User: The target is a cupin domain-containing protein from Pseudomonadota, possibly a single domain of it, and the binder is a nanobody.

Target sequence: MALQHAQSGEIIRPLSAEPQAELRSQALVSTPSLEIMRLVLKAGHVVPSHAVAGPITIHCLQGVIEVQAEGRWQRLHNNELMYLAENAEHALQVIADTVTLVTIQRLPRGF

Starting nanobody: EVQLQASGGGLVQAGGSLRLSCAASRSIFSLNTMGWYRQAPGKQRELVASINSGGYTEYPDSVKGRFAISRDNAENTVYLQMNSLKPEDTAVYYCNTWSYVDGRFWGQGTQVTVSS

This is the structural model for those sequences.
Amino acid sequence: MALQHAQSGEIIRPLSAEPQAELRSQALVSTPSLEIMRLVLKAGHVVPSHAVAGPITIHCLQGVIEVQAEGRWQRLHNNELMYLAENAEHALQVIADTVTLVTIQRLPRGF
Amino acid sequence: EVQLQASGGGLVQAGGSLRLSCAASRSIFSLNTMGWYRQAPGKQRELVASINSGGYTEYPDSVKGRFAISRDNAENTVYLQMNSLKPEDTAVYYCNTWSYVDGRFWGQGTQVTVSS
Repeated sequence: MALQHAQSGEIIRPLSAEPQAELRSQALVSTPSLEIMRLVLKAGHVVPSHAVAGPITIHCLQGVIEVQAEGRWQRLHNNELMYLAENAEHALQVIADTVTLVTIQRLPRGF
Repeated sequence: EVQLQASGGGLVQAGGSLRLSCAASRSIFSLNTMGWYRQAPGKQRELVASINSGGYTEYPDSVKGRFAISRDNAENTVYLQMNSLKPEDTAVYYCNTWSYVDGRFWGQGTQVTVSS
């Protein structure tokens, strides 16, 4: 089944699914300059260390995750957010089942 | 784990066209960026096309205007249309997928040979 991305001006409800549907990981917004992903992950899931080119935010909406960045692990609980600069290496570990938003800003080509 | 199967390579004369296909073993397009890379003997693997979950595409200058990436979500397949082929396009072409959650996975390559 094809997934729909939000159009400009549409309200996103990241903790809601269509009636009778299970919440799943998916891109909610994907444009040349911006990606917003909802991640639905079970406790114990590990995202190994990596970096993305643009700056990102990691926003825990529900659950508990740990983020390793700048040489240390830090916990994010409900409604806590971490900003990471472009190319910052980081890893994630899911401590309690989570719904987390990751927003990636893509820099436009210089024009 | 995702398995990727690339196909469609072959021998073609300069100026010709080929279309490569990359089929994924399961649905991955909701989060994943798909890419085509190539590697000629003695060279590093280089990106030739990518398409993200929103349909945004990128190409290096060496193929821009000649190559086009597209996808078919219903068939879990990504295509690379290669036009105006040149001998320097000769390489093994690989598809891959990347997501923030799972990292990167590669398919086996398909040989493209462009004769002068």

Where does the nanobody sit?

Model: It covers a patch of strands and loops. Numbering each chain sequentially, with no antibody scheme, CDR1 lies by target S25, Q26 and M37, CDR2 by target S30, P32 and E35, and CDR3 by target L39, H50 and H90. All structures and binding outcomes here are computed, not measured.

User: Does L31→V/S53→T/V101→H sacrifice binding strength?

Model: No, predicted strength improves, and this becomes the incumbent, the design that later steps start from. Binder V31 keeps leucine's contacts with target S25, Q26 and M37. Binder T53 retains serine's hydrogen bond to target E35, adds one to S30 and touches A27. Binder H101 trades valine's packing against target L39 and H45 for S25, L41 and a backbone hydrogen bond to H45. The pose also shifts, so no single mutation gets the credit.

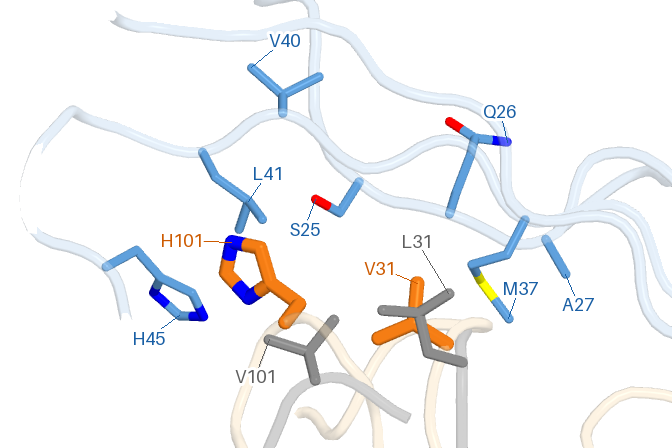
L31→V and V101→H near target S25, M37, L41 and H45, with old side chains gray, new ones orange and target residues blue. Throughout, dashed lines are the polar contacts of just the one model drawn; a bond that most other predictions lack is treated as absent in the text.

User: What does Y56→W/W98→Y do to recognition of the target?

Model: Predicted recognition suffers, and the incumbent stays. Binder Y56 in CDR2 rests against target P32, and binder W98 in CDR3 against target H50. Both replacements are aromatic too, but the variant has no reliable placement, so its contacts cannot explain the loss.

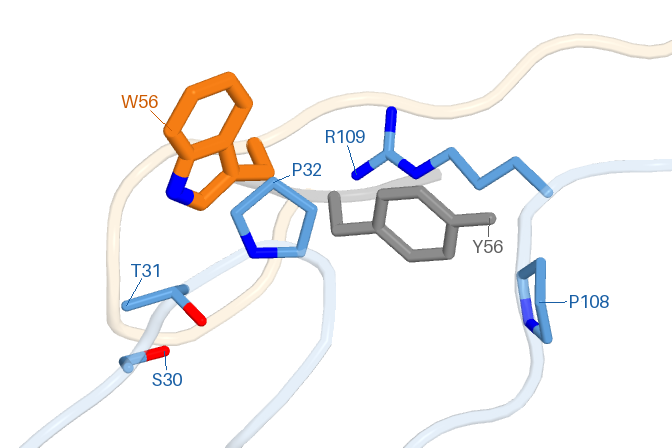
Y56→W beside target T31, P32 and P108.

User: Would Y56→S/H101→F strengthen the grip?

Model: No, the modelled grip is far weaker, with no convincing pose. Serine removes the binder ring lying against target P32, and phenylalanine replaces a polar ring beside target S25 and L41 with a purely hydrophobic one. Either could be costly.

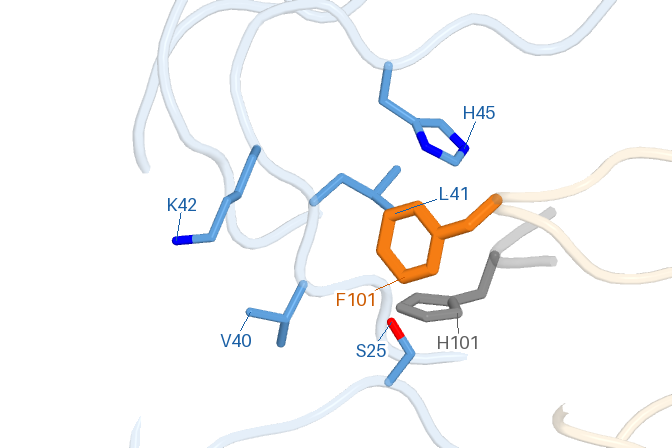
H101→F, laid onto the incumbent's pose, near target S25, L41 and H45.

User: With S30→D/Y100→W, is the complex more or less stable?

Model: Much less stable by prediction, and the binding mode is uncertain. Binder S30 in CDR1 only grazes the target, whereas binder Y100 nestles against target L39, L92 and V102 and hydrogen-bonds to H90. Tryptophan may be too bulky there, though the new charge is not tested separately.

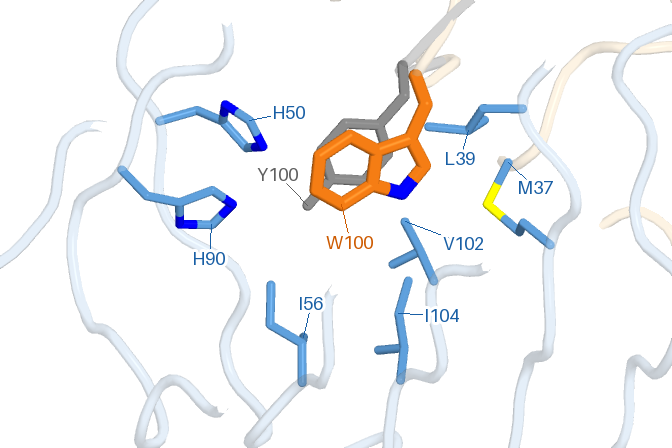
Y100→W among target L39, H50, H90 and V102.

User: How does N52→K/Y56→M change affinity?

Model: It probably lowers it sharply, and the prediction settles on no pose. Binder N52 in CDR2 lies loosely by target E35 and R106, so lysine could meet repulsion as well as attraction. Methionine also gives up the flat ring against target P32.

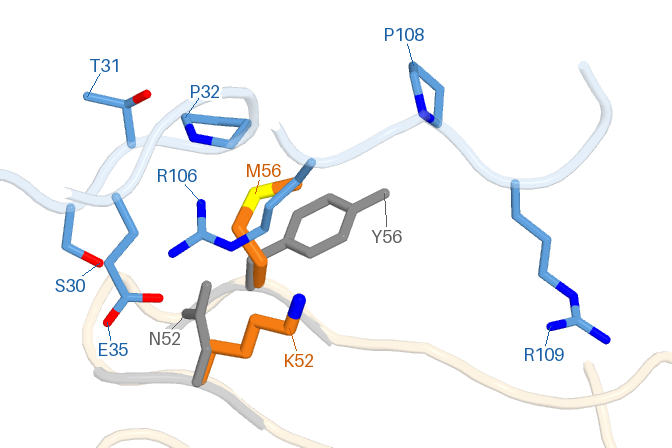
N52→K and Y56→M, laid onto the incumbent's pose, near target P32, E35 and R106.

User: Does T53→S/H101→V cost binding strength?

Model: Yes, a great deal of predicted strength is lost, and the placement is unreliable. These reversions remove the binder threonine that touches target A27 and the histidine that reaches target L41. At least one apparently matters while binder V31 is present.

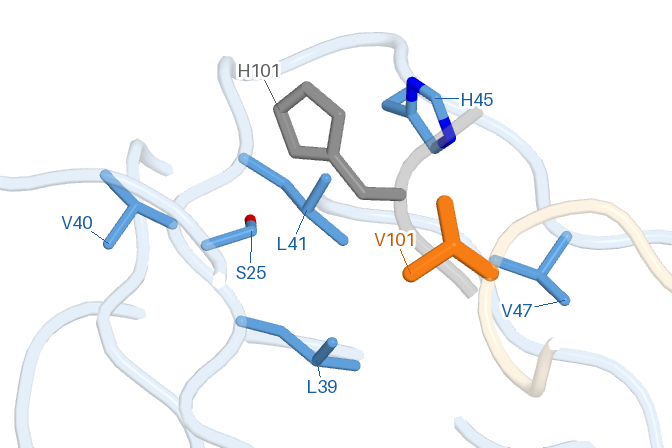
H101→V near target L39, L41 and H45.

User: What is the effect of V31→S/T53→S on recognition?

Model: Predicted recognition looks essentially the same, so the incumbent stays. The pose shifts: binder S31 hydrogen-bonds to target E35, and binder S53 leaves target S30 and E35 for R106. Binder F29 takes over valine's contacts with target S25, Q26 and M37, while binder Y56 loses target P32. Gains and losses seem to cancel.

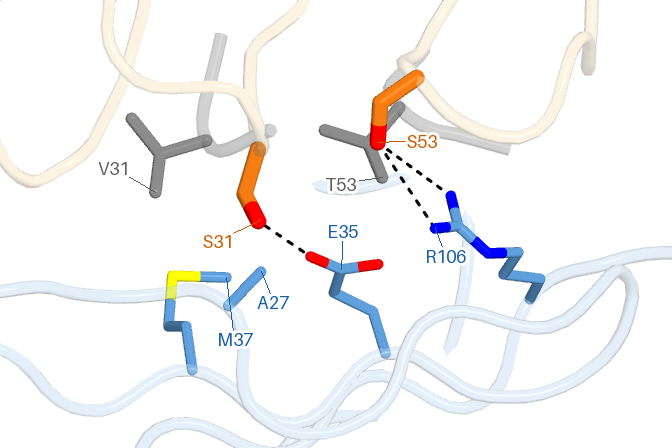
V31→S and T53→S near target E35, M37 and R106, with the old binder laid onto the new pose.

User: Would Y56→M/H101→Y tighten the hold on the target?

Model: No, the predicted hold is far weaker, with no trustworthy pose. The binder again loses its ring against target P32, and tyrosine may fit poorly where histidine meets target S25 and L41. Both positions change together, so neither can be singled out.

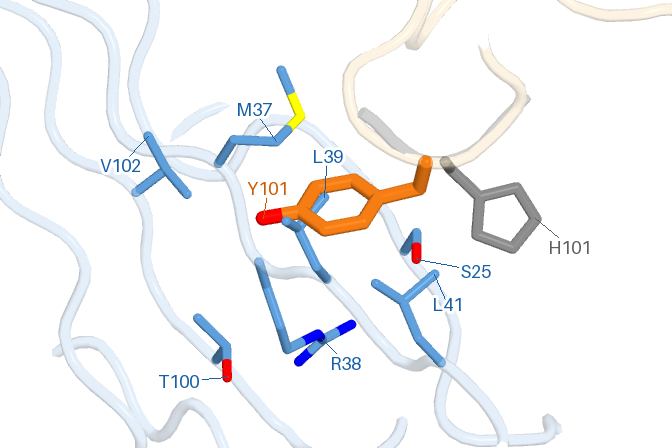
H101→Y, laid onto the incumbent's pose, near target S25, L39 and L41.

User: Does F29→D/G54→N make the complex more or less stable?

Model: Far less stable in the model, which cannot place the binder with confidence. Binder F29 has no persistent target contact but may support CDR1. Binder G54 hydrogen-bonds through its backbone to target S30, and a side chain might disturb that geometry.

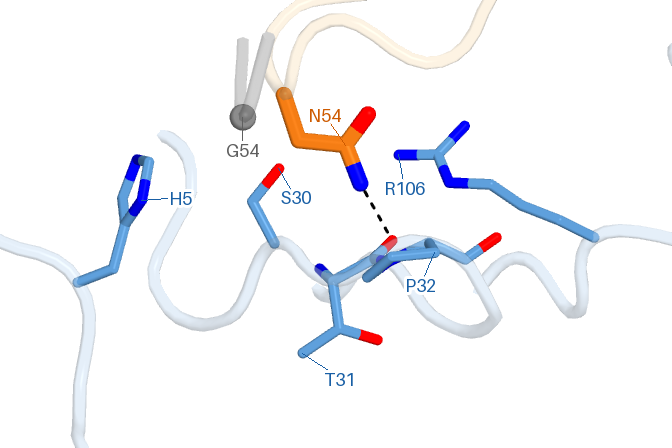
G54→N near target S30, T31 and P32.

User: What happens to affinity with W98→Y/Y100→E?

Model: Predicted affinity rises greatly, making this the incumbent. Where tryptophan touches only target H50, binder Y98 also reaches V52, I104 and F111. Binder E100 gives up tyrosine's packing against target L39 and L92 but hydrogen-bonds to both H50 and H90, a plausible match of carboxylate and histidines. Binder T33 and framework Y37 now meet target F111, and framework L47 meets target R109. W98→Y fares worse when paired with Y56→W, so its partner mutation evidently matters.

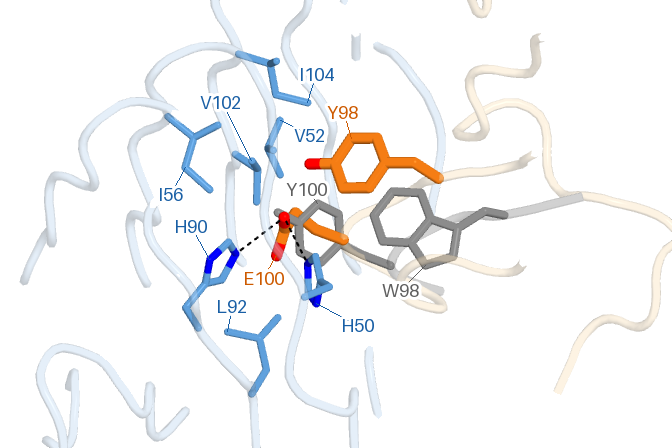
W98→Y and Y100→E among target H50, V52, H90 and I104.

User: Does S30→Q/T33→D/Y98→G give up binding strength?

Model: Yes, predicted strength drops steeply, leaving no dependable pose. Binder S30 contributes little contact, but glycine removes the ring filling the space by target V52, I104 and F111. Aspartate at binder position 33 also puts a charge beside target F111. Both plausibly harm this hydrophobic patch.

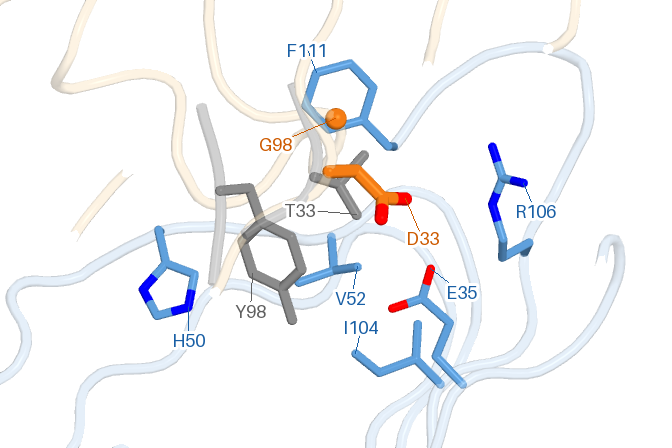
T33→D and Y98→G, laid onto the incumbent's pose, near target V52, I104 and F111.

User: How does S30→T/Y98→H/E100→D affect recognition?

Model: Predicted recognition suffers badly, and the pose is unresolved. The mutations look conservative, and binder S30 is peripheral. However, histidine offers less hydrophobic surface to target V52 and I104, and the shorter aspartate may not reach both target H50 and H90.

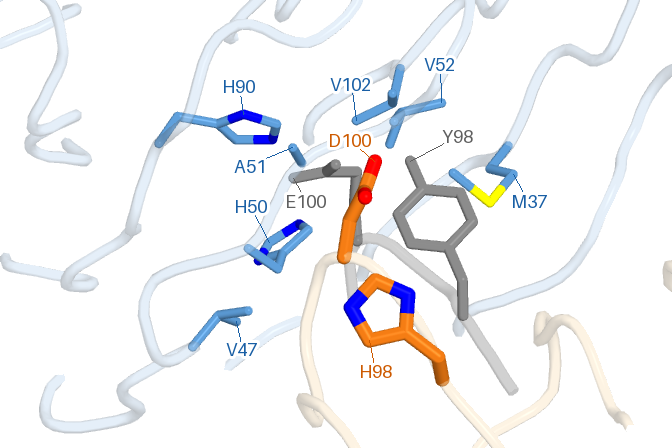
Y98→H and E100→D near target H50, V52 and H90.

User: Would S30→D/V31→L strengthen the grip?

Model: Yes, the computed grip is stronger, and this becomes the incumbent. Binder L31 touches target S25, Q26 and M37 just as valine does, and binder D30, like serine, only skims the surface. The contacts do not explain the gain.

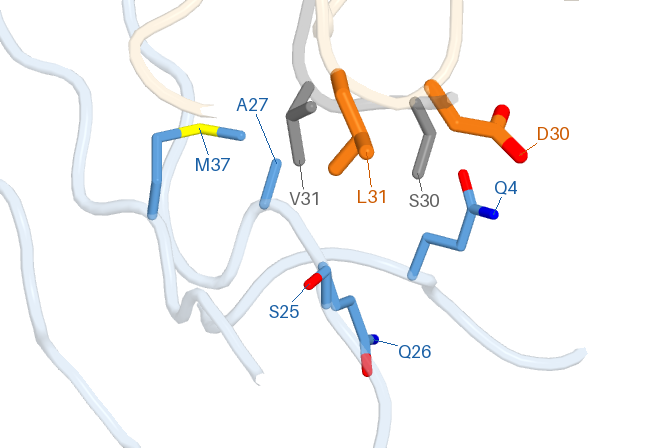
S30→D and V31→L near target S25, Q26, A27 and M37.

User: With N52→D/R104→Y, does the complex gain or lose stability?

Model: It is predicted to lose a great deal, with no credible pose. Binder N52 now hydrogen-bonds to target S30, E35 and the T31 backbone, while binder R104 in CDR3 bonds to the backbone of target A51 and F111. Aspartate lacks asparagine's side-chain donor and may repel target E35, and tyrosine is unlikely to match arginine's bridging.

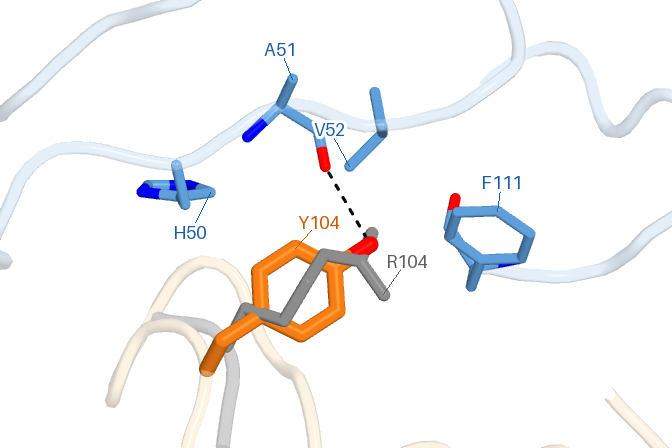
R104→Y near target H50, A51 and F111.

User: How does L31→Y/N96→W/R104→Y change affinity?

Model: Predicted affinity falls sharply. Binder Y31 keeps leucine's partners, but W96 loses asparagine's contact with target F111, and binder Y104 bonds to target A51 without holding F111. Binder T33, Y37 and S50 also lose contacts with that phenylalanine. A new salt bridge from binder D30 to target R24 apparently cannot compensate.

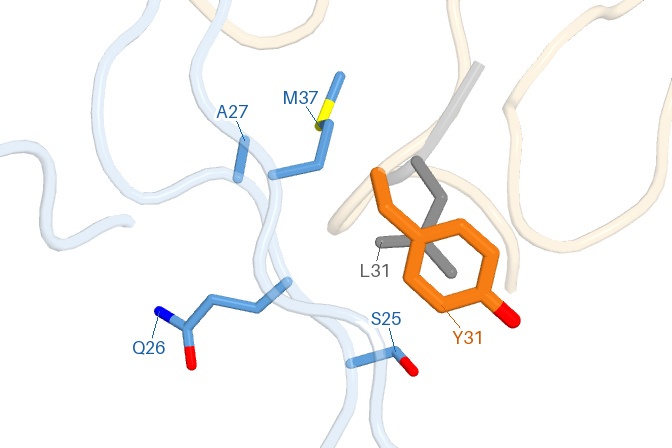
L31→Y beside target S25, Q26 and M37.

User: Does T53→Y/E100→Y sacrifice binding strength?

Model: Yes, the predicted loss is large, and no pose is convincing. Binder T53 hydrogen-bonds to target S30 and E35, where a bulky ring may not fit. Restoring tyrosine at binder position 100 also removes the carboxylate linking target H50 and H90.

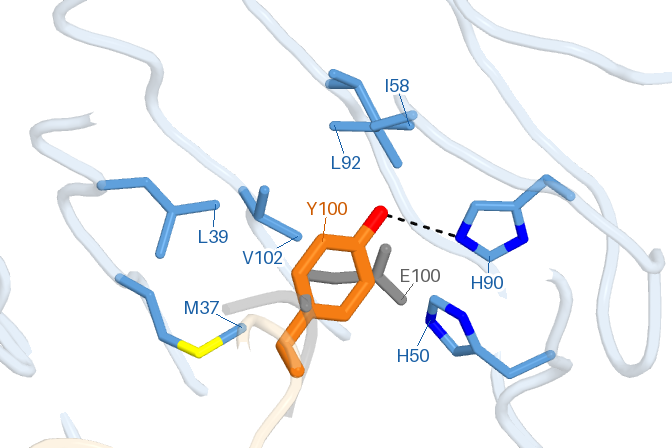
E100→Y among target L39, H50, H90 and V102.

User: What does Y98→S/G103→A do to recognition?

Model: Modelled recognition suffers greatly. Binder S98 keeps none of tyrosine's steady contacts, while A103, replacing a glycine that brushes target V47 and H50, touches target P48. The pose shifts, and binder T33 and Y37 lose target F111, suggesting that the tyrosine helps organise that cluster.

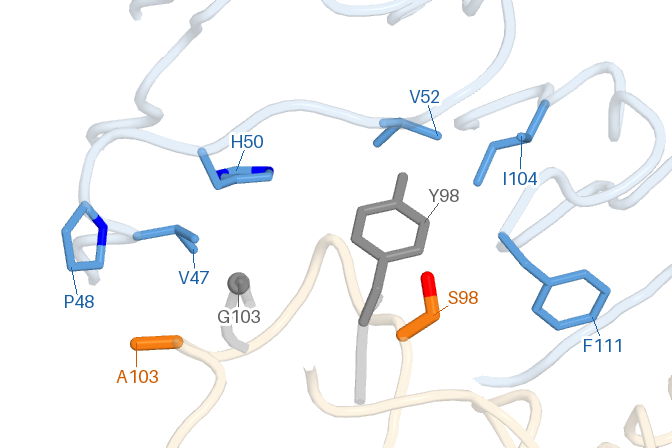
Y98→S and G103→A near target P48, H50, V52 and F111.

User: Which design is best overall?

Model: The incumbent carrying S30→D/S53→T/W98→Y/Y100→E/V101→H relative to the start. Its predicted binding is far better, and its interface is modelled with confidence.

Final nanobody: EVQLQASGGGLVQAGGSLRLSCAASRSIFDLNTMGWYRQAPGKQRELVASINTGGYTEYPDSVKGRFAISRDNAENTVYLQMNSLKPEDTAVYYCNTYSEHDGRFWGQGTQVTVSS

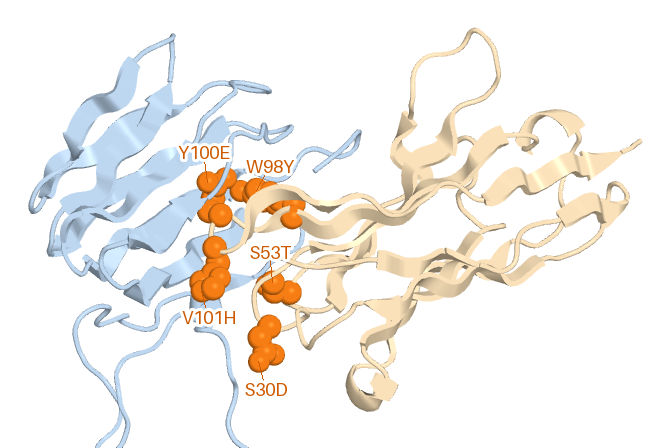
The whole final complex, with the target pale blue, the binder pale orange and side chains that differ from the start as orange spheres.

User: What does this target want from a binder?

Model: Mutations come in groups, so individual preferences are inferences. In CDR3, the predictions favor tyrosine at binder position 98 against target V52, I104 and F111, together with glutamate at 100 for target H50 and H90. They also favor histidine at 101 by target L39 and L41, and arginine at 104 for the target backbone. Target F111 is best kept enclosed by binder T33, Y37, L47, S50 and N96.

In CDR2, they favor compact hydrogen-bonding residues, binder N52 and T53, facing target S30 and E35, followed by binder G54 and an aromatic Y56 against target P32. In CDR1, leucine at 31 suits target M37 and its neighbours, though that position is more forgiving.

They disfavor combinations that shrink binder Y98, shorten or replace E100, put charge at 52 or bulk at 53, or release target F111. Contacts gained at the rim do not appear to make up for losing that core.